The surface covered by the starting binder, an 81-residue helical minibinder, was mainly one face of a target helix, where hydrophobic side chains lay among arginines, together with a neighbouring loop. The target was a phosphoribosyltransferase domain-containing protein from Nocardiopsaceae, possibly a single domain of it. All structures and binding effects described here were predicted by computation, and none was measured.

Target sequence: MVVPITYRNGSEGQHSRDLRMYKKTPASEAARKNLTVLFRDFCMRHIRCVKNAAGVASFTHVAFVPSTKKPDQIHPLQALLTPTVQSLRRIDLGVNTDISAESREFNQDWFLLDRIPDPKPQTDVLLIDDTWVSGARAQSAAHRLKRAGARKVVTVVLARQLEPGFAPAQPLVKRITSSPFDRATCAVHEEDAAG

Starting binder: SDDFSDLDPEEYAELKEFVERLFDMLPLPEEEIKKLDSMSAEEIIERGKRVLKKYNDPLGMEFLELFLEEMRKERRRRRRQ

Computed backbone of the complex, before any changes:
């Protein structure tokens, strides 16, 4: 299951700038705050709806999709968001450097994990990434987590990049970019406000 | 003013729900969250502040303070009516 917090079309807009700037050297502190606020607000508003839609009572574990370009560094997203998800047991994924960092294809061996630490009878994992384009890395990470014994893997991305090269997808792209993950996205299972 | 001693049931439910949502991603056992069900409004606010401070969640604290300020504004408006 994949849950985009927002959608983006190309590299335009404040959110796209924040996604570039939070991980620069030096990092933009404004960009870091904006992304942290966005994620914390998403959790407060929508995490119950996400759990219901996925059939998850409580997430037990968290993982971050590692950087395939800088596999020996802690991903800046992990450093940024760990305080928000500190109730969850962190899973550290390794990277198979024999696979091209530029690949856009799913590969079941791209990420490495011997075993899930402190497994639960229902080990449900929140998998976090900053951007989803093809989704190959996040899907490969989710697959490794399931092979290691995870029951449910829910992937949350700060932004889903739509492929602007699909000309037939242009009308769909416009419709999606007007509908960030919110109450309407959860309309099937979200309870009405009282009154 | 921090006088929330006479919230109506809808206001109390809104406060409790807001604090529960602030806690949804914190490392709290479910029984600790359920303790809010037996607390007064002032106890819920104090519990919220203590928990958010304990787990070093300054954004959660910022959200709580914004919510409380909006609640104070609404209560002042109602008192003038």
């Amino acid at each position: 299951m994949v849950v985009p917090i927002t959608y983006r079309n190309g590299s335009e807009g404040q959110h796209s700038r924040d996604l570039r700037m939070y991980k620069k050297t030096p990092a933009s502190e404004a960009a870091r705050k904006n992304l942290t606020v966005l994620f914390r607000d998403f959790c407060m508003r929508h995490i119950r709806c996400v759990k219901n839609a996925a059939g998850v009572a409580s997430f037990t574990h968290v993982a971050f999709v590692p950087s395939t370009k800088k596999p020996d560094q802690i991903h800046p997203l992990q450093a940024l968001l760990t305080p928000t998800v500190q109730s969850l047991r962190r899973i550290d994924l390794g990277v198979n450097t024999d696979i091209s960092a530029e690949s856009r294809e799913f590969n079941q061996d791209w990420f490495l994990l011997d075993r899930i630490p402190d497994p639960k009878p229902q080990t449900d994992v929140l998998l976090i990434d900053d951007t989803w384009v093809s989704g190959a890395r996040a899907q490969s990470a989710a697959h490794r987590l399931k092979r290691a014994g995870a029951r449910k893997v829910v992937t949350v991305v700060l932004a889903r990049q739509l492929e602007p090269g699909f000309a037939p997808a242009q009308p769909l792209v416009k419709r999606i970019t007007s509908s960030p993950f919110d109450r309407a996205t959860c309309a099937v299972h979200e309870e009405d406000a009282a009154g | 003013s921090d006088d929330f001693s006479d919230l109506d049931p809808e206001e109390y439910a809104e406060l409790k729900e807001f604090v529960e949502r602030l806690f949804d991603m914190l490392p709290l056992p479910e029984e600790e969250i359920k303790k809010l069900d037996s607390m007064s409004a002032e106890e819920i606010i104090e519990r919220g502040k203590r928990v958010l401070k304990k787990y070093n969640d300054p954004l959660g604290m910022e959200f709580l303070e914004l919510f409380l300020e909006e609640m104070r504004k609404e209560r002042r408006r109602r008192r003038r009516q």

The binder's first helix lay against target Met44, Ile47 and Arg48, and its fourth against Thr36, Val37, Arg40, Asp41 and Met44. Binder Met25, Pro27 and Tyr55 reached the target loop at Gln86 and Ser87. Each variant was made from, and compared with, the best design so far, called the incumbent.

## Variant 1: positions 21 and 24

Binder Arg21 was changed to Tyr and Asp24 to Glu, both in the first helix. Arg21 had rested on target Met44 and on the similarly charged Arg48, while Asp24 had touched Ile47 and formed a salt bridge with Arg48. By the model, the variant was less likely to bind than the starting design. It had no reliable pose, and the effects of the substitutions could not be separated.

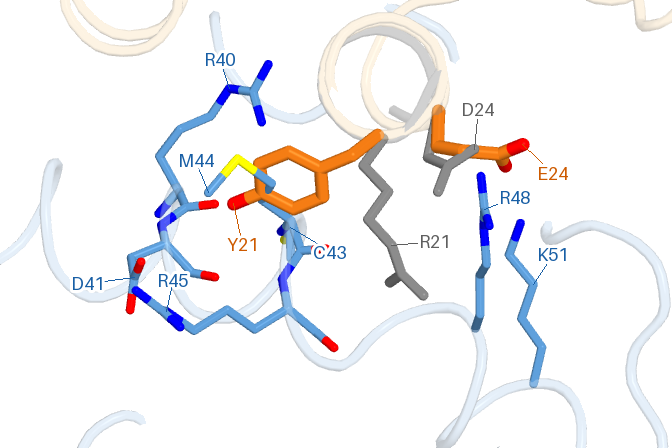
Arg21 to Tyr and Asp24 to Glu, overlaid on the earlier pose near target Met44 and Arg48, with old side chains gray, new ones orange and target residues blue. Dashes in these pictures mark polar contacts in a single prediction; a bond that most other predictions lack is treated as absent in the text.

## Variant 2: positions 20 and 26

Glu20 to Val and Leu26 to Ser replaced first-helix residues that only grazed target Arg48 and Ser87, respectively. The predicted likelihood of binding fell, and the model settled on no clear placement. Such marginal contacts did not explain the loss, although a small polar residue at 26 may have weakened the binder's own packing.

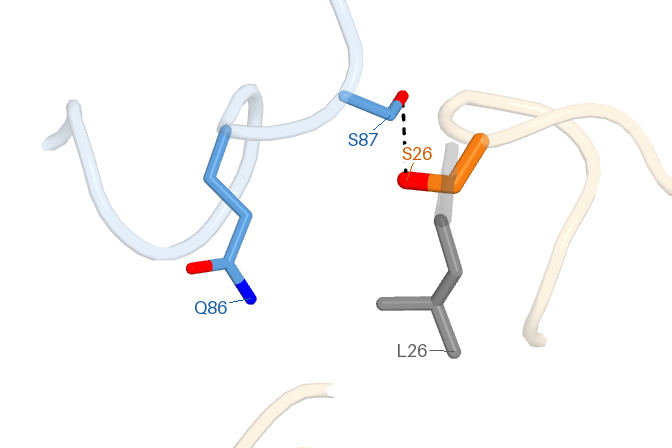
Leu26 to Ser, beside target Gln86 and Ser87.

## Variant 3: positions 22 and 24

Leu22 to Phe was combined with Asp24 to Glu. Leu22 had lain against target Met44 and hydrogen-bonded to Arg40 through a backbone contact, and Asp24 had met Ile47 and Arg48. This pair also left the design less likely to bind, by the model. The pose was uncertain, perhaps because an aromatic ring fitted poorly in the leucine's space.

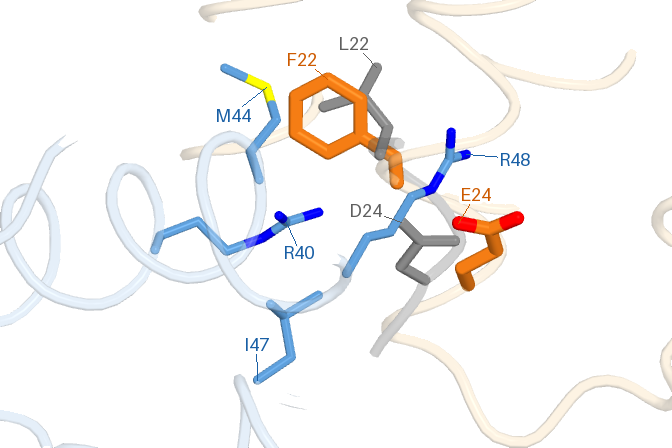
Leu22 to Phe and Asp24 to Glu, overlaid on the earlier pose near target Arg40, Met44, Ile47 and Arg48.

## Variant 4: positions 22 and 26

Leu22, next to target Arg40 and Met44, became Ile, and Leu26, at the edge of Ser87, became Phe. The model judged binding less likely and found no dependable arrangement. Both substitutions preserved hydrophobicity, which suggested that shape mattered at one or both positions.

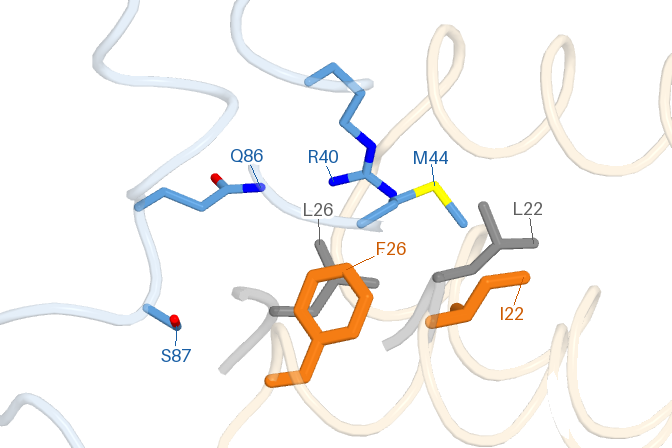
Leu22 to Ile and Leu26 to Phe, with target Arg40, Met44, Gln86 and Ser87.

## Variant 5: position 24

Asp24 to Glu was made alone, at the residue touching target Ile47 and Arg48. The variant was more likely to bind, by the model, and became the incumbent. Glu24 kept the Ile47 contact and the Arg48 salt bridge and added a bridge to Lys51, probably because its extra methylene extended the carboxylate's reach. By inference, Tyr21 and Phe22 had caused the losses in variants 1 and 3.

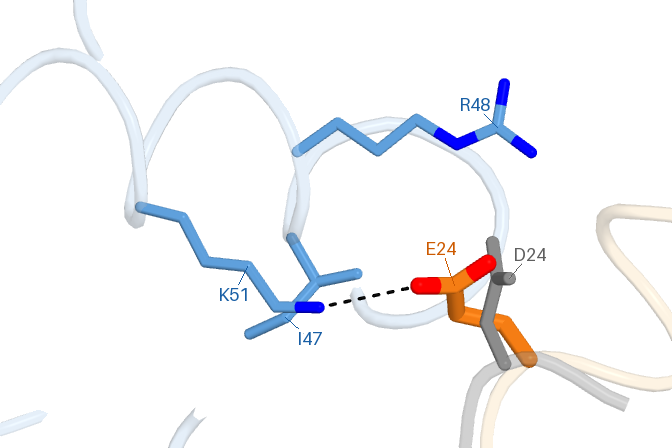
Asp24 to Glu, facing target Ile47, Arg48 and Lys51.

## Variant 6: position 63

Phe63 to Arg altered a fourth-helix residue nestled against target Val37, Arg40, Asp41 and Met44. Binding became much less likely in the model, and no trustworthy pose remained. This incumbent seemed to depend on the ring's broad packing, which a flexible, charged side chain could not supply.

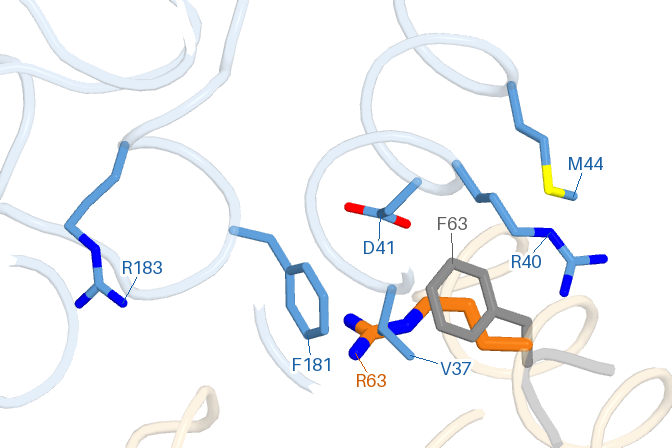
Phe63 to Arg, among target Val37, Arg40, Asp41 and Met44.

## Variant 7: position 70

Glu70, a fourth-helix residue with no persistent target contact, was changed to Met. By the model, the variant was about as likely to bind as the incumbent, and it was not kept. Met70 also stayed clear of the target, which probably explained the indifference. A new backbone hydrogen bond between binder Met25 and target Ser87 brought no evident benefit.

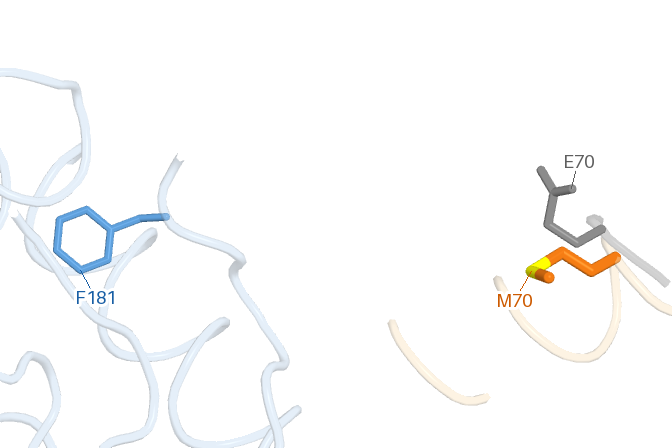
Glu70 to Met, shown with target Phe181.

## Variant 8: positions 21 and 52

Arg21 to Glu was paired with Leu52 to Asp in the third helix. Arg21 had touched target Met44 and Arg48 and hydrogen-bonded to the Met44 backbone, whereas Leu52 only brushed Arg40. The modelled chance of binding dropped sharply, and the pose was undefined. Although an acid near Arg48 might have seemed complementary, Glu could not donate that hydrogen bond, and Asp52 may have placed a charge in the binder's core.

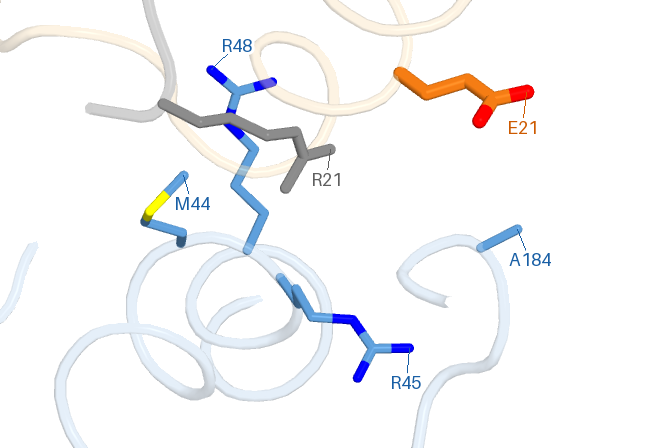
Arg21 to Glu, overlaid on the earlier pose near target Met44, Arg45 and Arg48.

## Variant 9: positions 27 and 63

Pro27 to Phe, in the loop after the first helix, accompanied Phe63 to Tyr. In the incumbent, Pro27 had touched target Gln86, and Phe63 had covered Val37, Arg40, Asp41 and Met44. The variant was far more likely to bind, by the model, and both substitutions were carried forward.

The pose shifted. Phe27 entered a hydrophobic pocket of target Phe39, Cys43, Ile47, Phe59, Val85, Leu88 and Leu126 and made a backbone hydrogen bond with Ser87, while Tyr63 only skimmed Met44. Binder Met25 gained contact with Arg40 and Met44, Glu24 moved from Ile47 onto Arg48, and Arg21 and Leu22 lost their hydrogen bonds. Burial of the new ring was a plausible source of the gain, but neither substitution was tested alone.

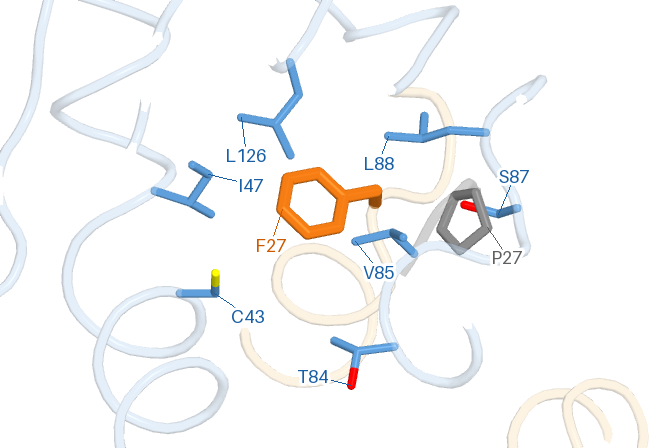
Pro27 to Phe, with the old binder overlaid on the new pose, among target Cys43, Ile47, Val85, Leu88 and Leu126.

## Variant 10: positions 30 and 55

Glu30 to Gln, in the second helix, was made with Tyr55 to Leu, in the third. Glu30 had a backbone hydrogen bond with target Ser58, and Tyr55 had one with Gln86 while leaning on Gln86 and Ser87. The model rated this variant more likely to bind, making it the incumbent. Both hydrogen bonds survived, and Leu55 rested on Gln86 alone. Binder Tyr63 gained a hydrogen bond to target Asp41, while Phe27 lost its bond to Ser87. A small reseating may have helped, though neither substitution could be credited individually.

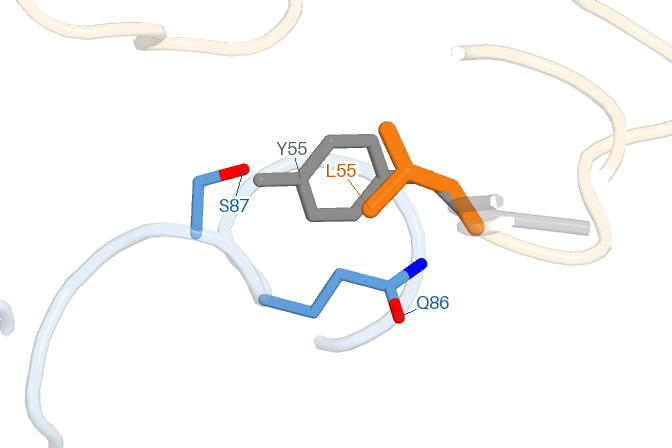
Tyr55 to Leu, beside target Gln86 and Ser87.

## Variant 11: positions 26 and 27

Leu26 became Tyr and Phe27 became His. Leu26 had made a backbone hydrogen bond with target Ser87, and Phe27 had filled the hydrophobic pocket. By the model, the result was far less likely to bind, and it could not be placed with confidence. A polar imidazole probably suited the pocket poorly, although the bulkier Tyr26 may have contributed.

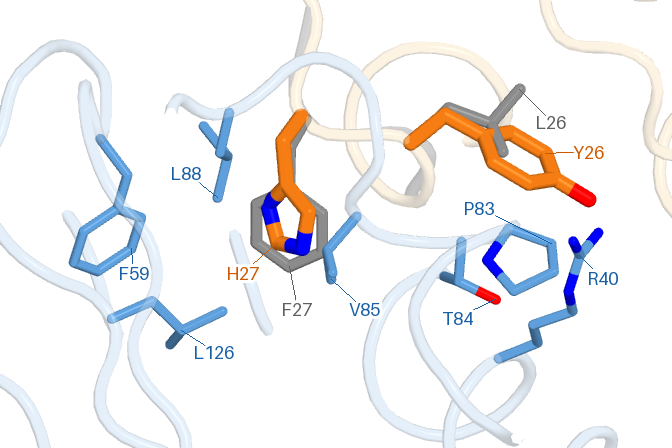
Leu26 to Tyr and Phe27 to His, overlaid on the earlier pose near target Phe59, Val85, Leu88 and Leu126.

## Variant 12: positions 26 and 55

Leu26 to Ile and Leu55 to Ala changed residues with backbone hydrogen bonds to target Ser87 and Gln86, respectively; Leu55 also lay against Gln86. Predicted binding became less likely. Both bonds persisted, but Ala55 no longer nestled against Gln86, and binder Tyr63 lost its bond to target Asp41. Reduced packing at 55 or beta-branching at 26 could have been responsible.

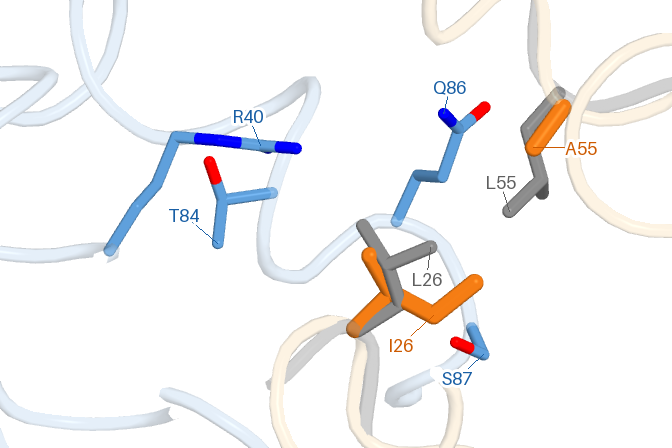
Leu26 to Ile and Leu55 to Ala, near target Arg40, Gln86 and Ser87.

## Variant 13: position 26

Leu26 to Thr was the sole substitution, at the residue hydrogen-bonded to target Ser87. The model found this variant much less likely to bind. Thr26 kept the backbone bond, and only the bond from binder Tyr63 to target Asp41 disappeared, so the contacts hardly explained so large a loss. Every variant replacing Leu26 had fared worse, suggesting that leucine's shape supported the binder just before Phe27.

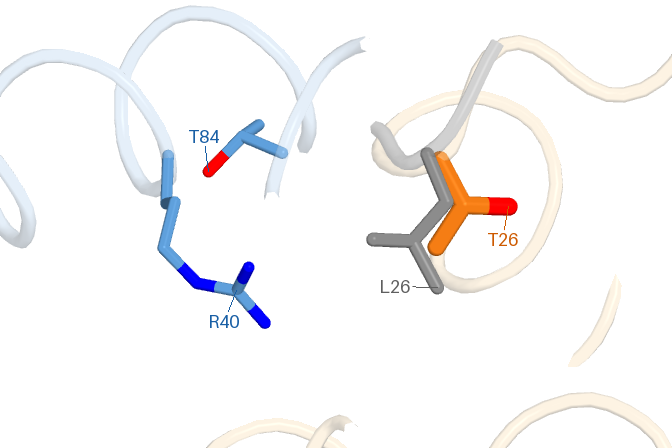
Leu26 to Thr, with target Arg40 and Thr84.

## Variant 14: position 57

Asp57, a loop residue salt-bridged to target Arg40, was changed to Glu. The variant was less likely to bind, by the model. The bridge remained, leaving no obvious explanation in the contacts. Unlike at position 24, the longer acid reached no new partner and may only have added flexibility.

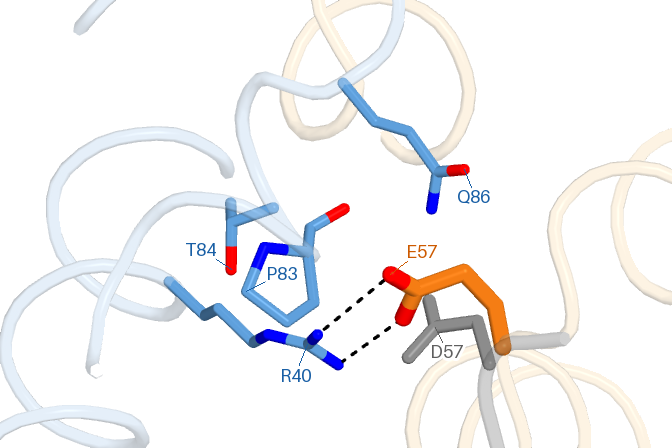
Asp57 to Glu, near target Arg40, Thr84 and Gln86.

## Variant 15: position 17

Glu17 to Asp shortened a first-helix acid paired with target Arg48. The modelled likelihood of binding was essentially unchanged, and the incumbent stayed. Asp17 retained the salt bridge, although binder Arg21 lost a hydrogen bond to the backbone of target Arg45. Either acid apparently sufficed here.

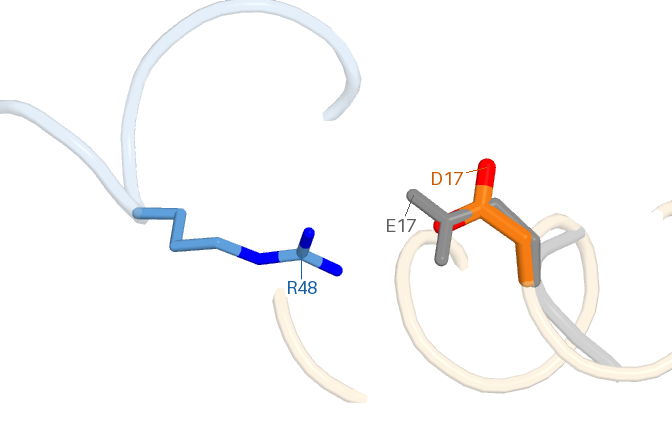
Glu17 to Asp, opposite target Arg48.

## Variant 16: position 25

Met25, lying across target Arg40, Cys43 and Met44, was replaced by Phe. By the model, binding was far less likely. Phe25 touched the same residues, but binder Phe27 lost contact with target Phe39. The rigid ring may have kept Phe27 from seating fully, where flexible methionine had allowed it.

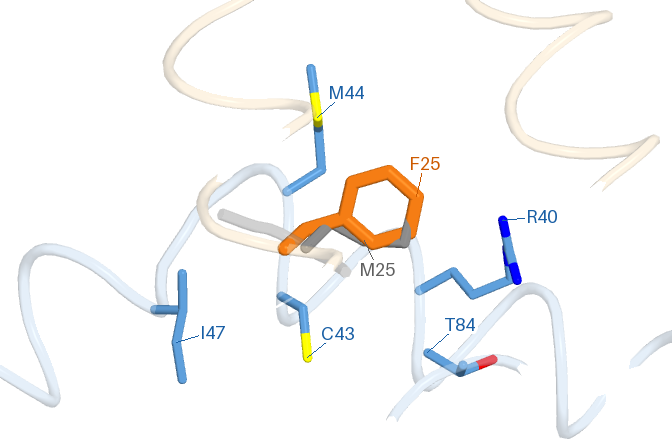
Met25 to Phe, against target Arg40, Cys43 and Met44.

## Variant 17: positions 21 and 25

Arg21 to Leu was combined with Met25 to Tyr. Arg21 had rested on target Met44 and hydrogen-bonded to the backbone of Met44 and Arg45, and Met25 had covered Arg40, Cys43 and Met44. The predicted chance of binding fell steeply. Leu21 touched only Arg48, Tyr25 kept the methionine's contacts and added a hydrogen bond to Arg40, and binder Tyr63 lost its bond to target Asp41. The missing arginine bonds, another ring at 25, or both probably outweighed the addition.

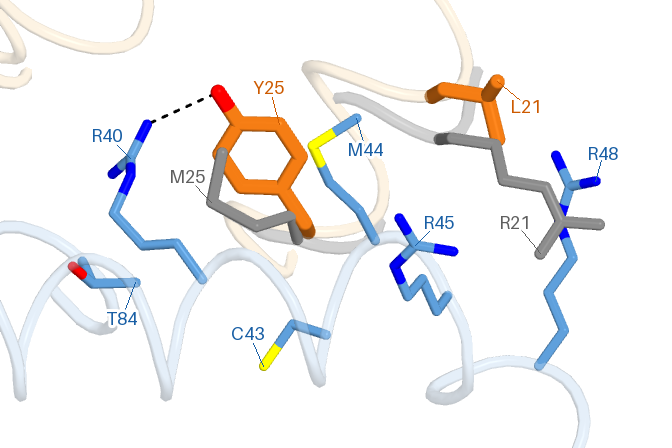
Arg21 to Leu and Met25 to Tyr, along target Arg40, Cys43, Met44, Arg45 and Arg48.

## Variant 18: position 63

Tyr63 to Arg replaced a residue that lay on target Arg40 and Met44 and hydrogen-bonded to Asp41. The variant was about equally likely to bind, by the model, and was not adopted. Arg63 formed a salt bridge with Asp41 and still touched Met44. Arginine had been very costly here in variant 6, so the shifted pose, with Phe27 buried, probably relied less on a ring at 63.

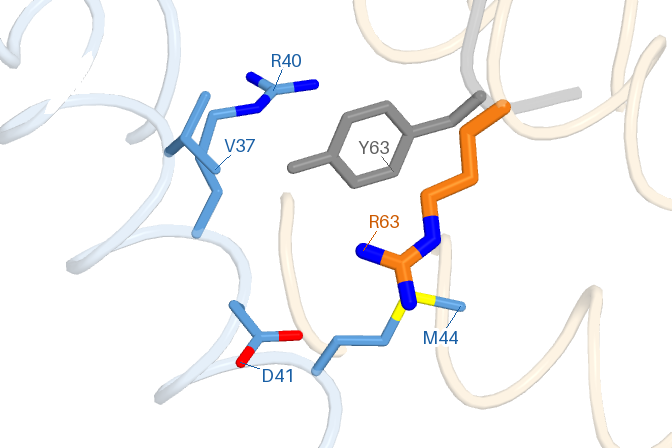
Tyr63 to Arg, among target Val37, Arg40, Asp41 and Met44.

## The final design

The best design overall was variant 10, carrying Asp24 to Glu, Pro27 to Phe, Glu30 to Gln, Tyr55 to Leu and Phe63 to Tyr. By the model, it was far more likely to bind than the starting design, and its interface was predicted with confidence.

Final binder: SDDFSDLDPEEYAELKEFVERLFEMLFLPQEEIKKLDSMSAEEIIERGKRVLKKLNDPLGMEYLELFLEEMRKERRRRRRQ

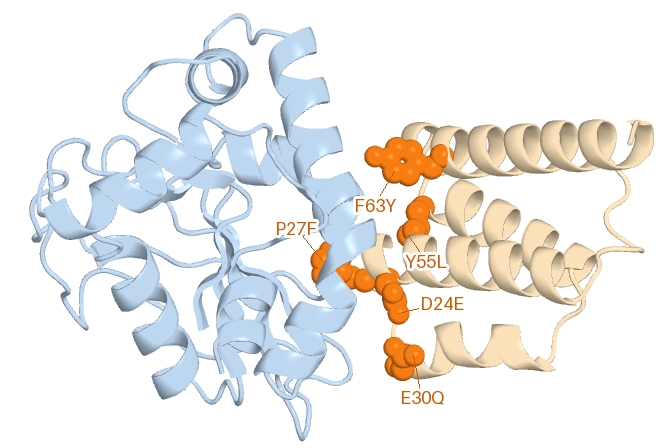
The final complex, with the target pale blue, the binder pale orange and the side chains that differ from the start as orange spheres.

The predictions favored a binder with phenylalanine at 27, buried in the target's hydrophobic pocket, preceded by flexible Met25 and by Leu26. Binder Phe18 and Leu22 covered target Met44, and Arg21 hydrogen-bonded to the target helix backbone despite the nearby positive charge. The target's arginines were best met by acids of suitable length: Glu at 24 and either acid at 17 for Arg48, and Asp at 57 for Arg40. Leu55 lay against target Gln86, and in the final pose position 63 accepted either Tyr or Arg as a partner for target Asp41.

The predictions disfavored an aromatic ring at 25, threonine at 26 and the longer acid at 57. On the weaker evidence of paired substitutions, they also argued against replacing Arg21 or Leu22, putting a polar ring at 27, shrinking Leu55 to alanine or placing a charge at 52.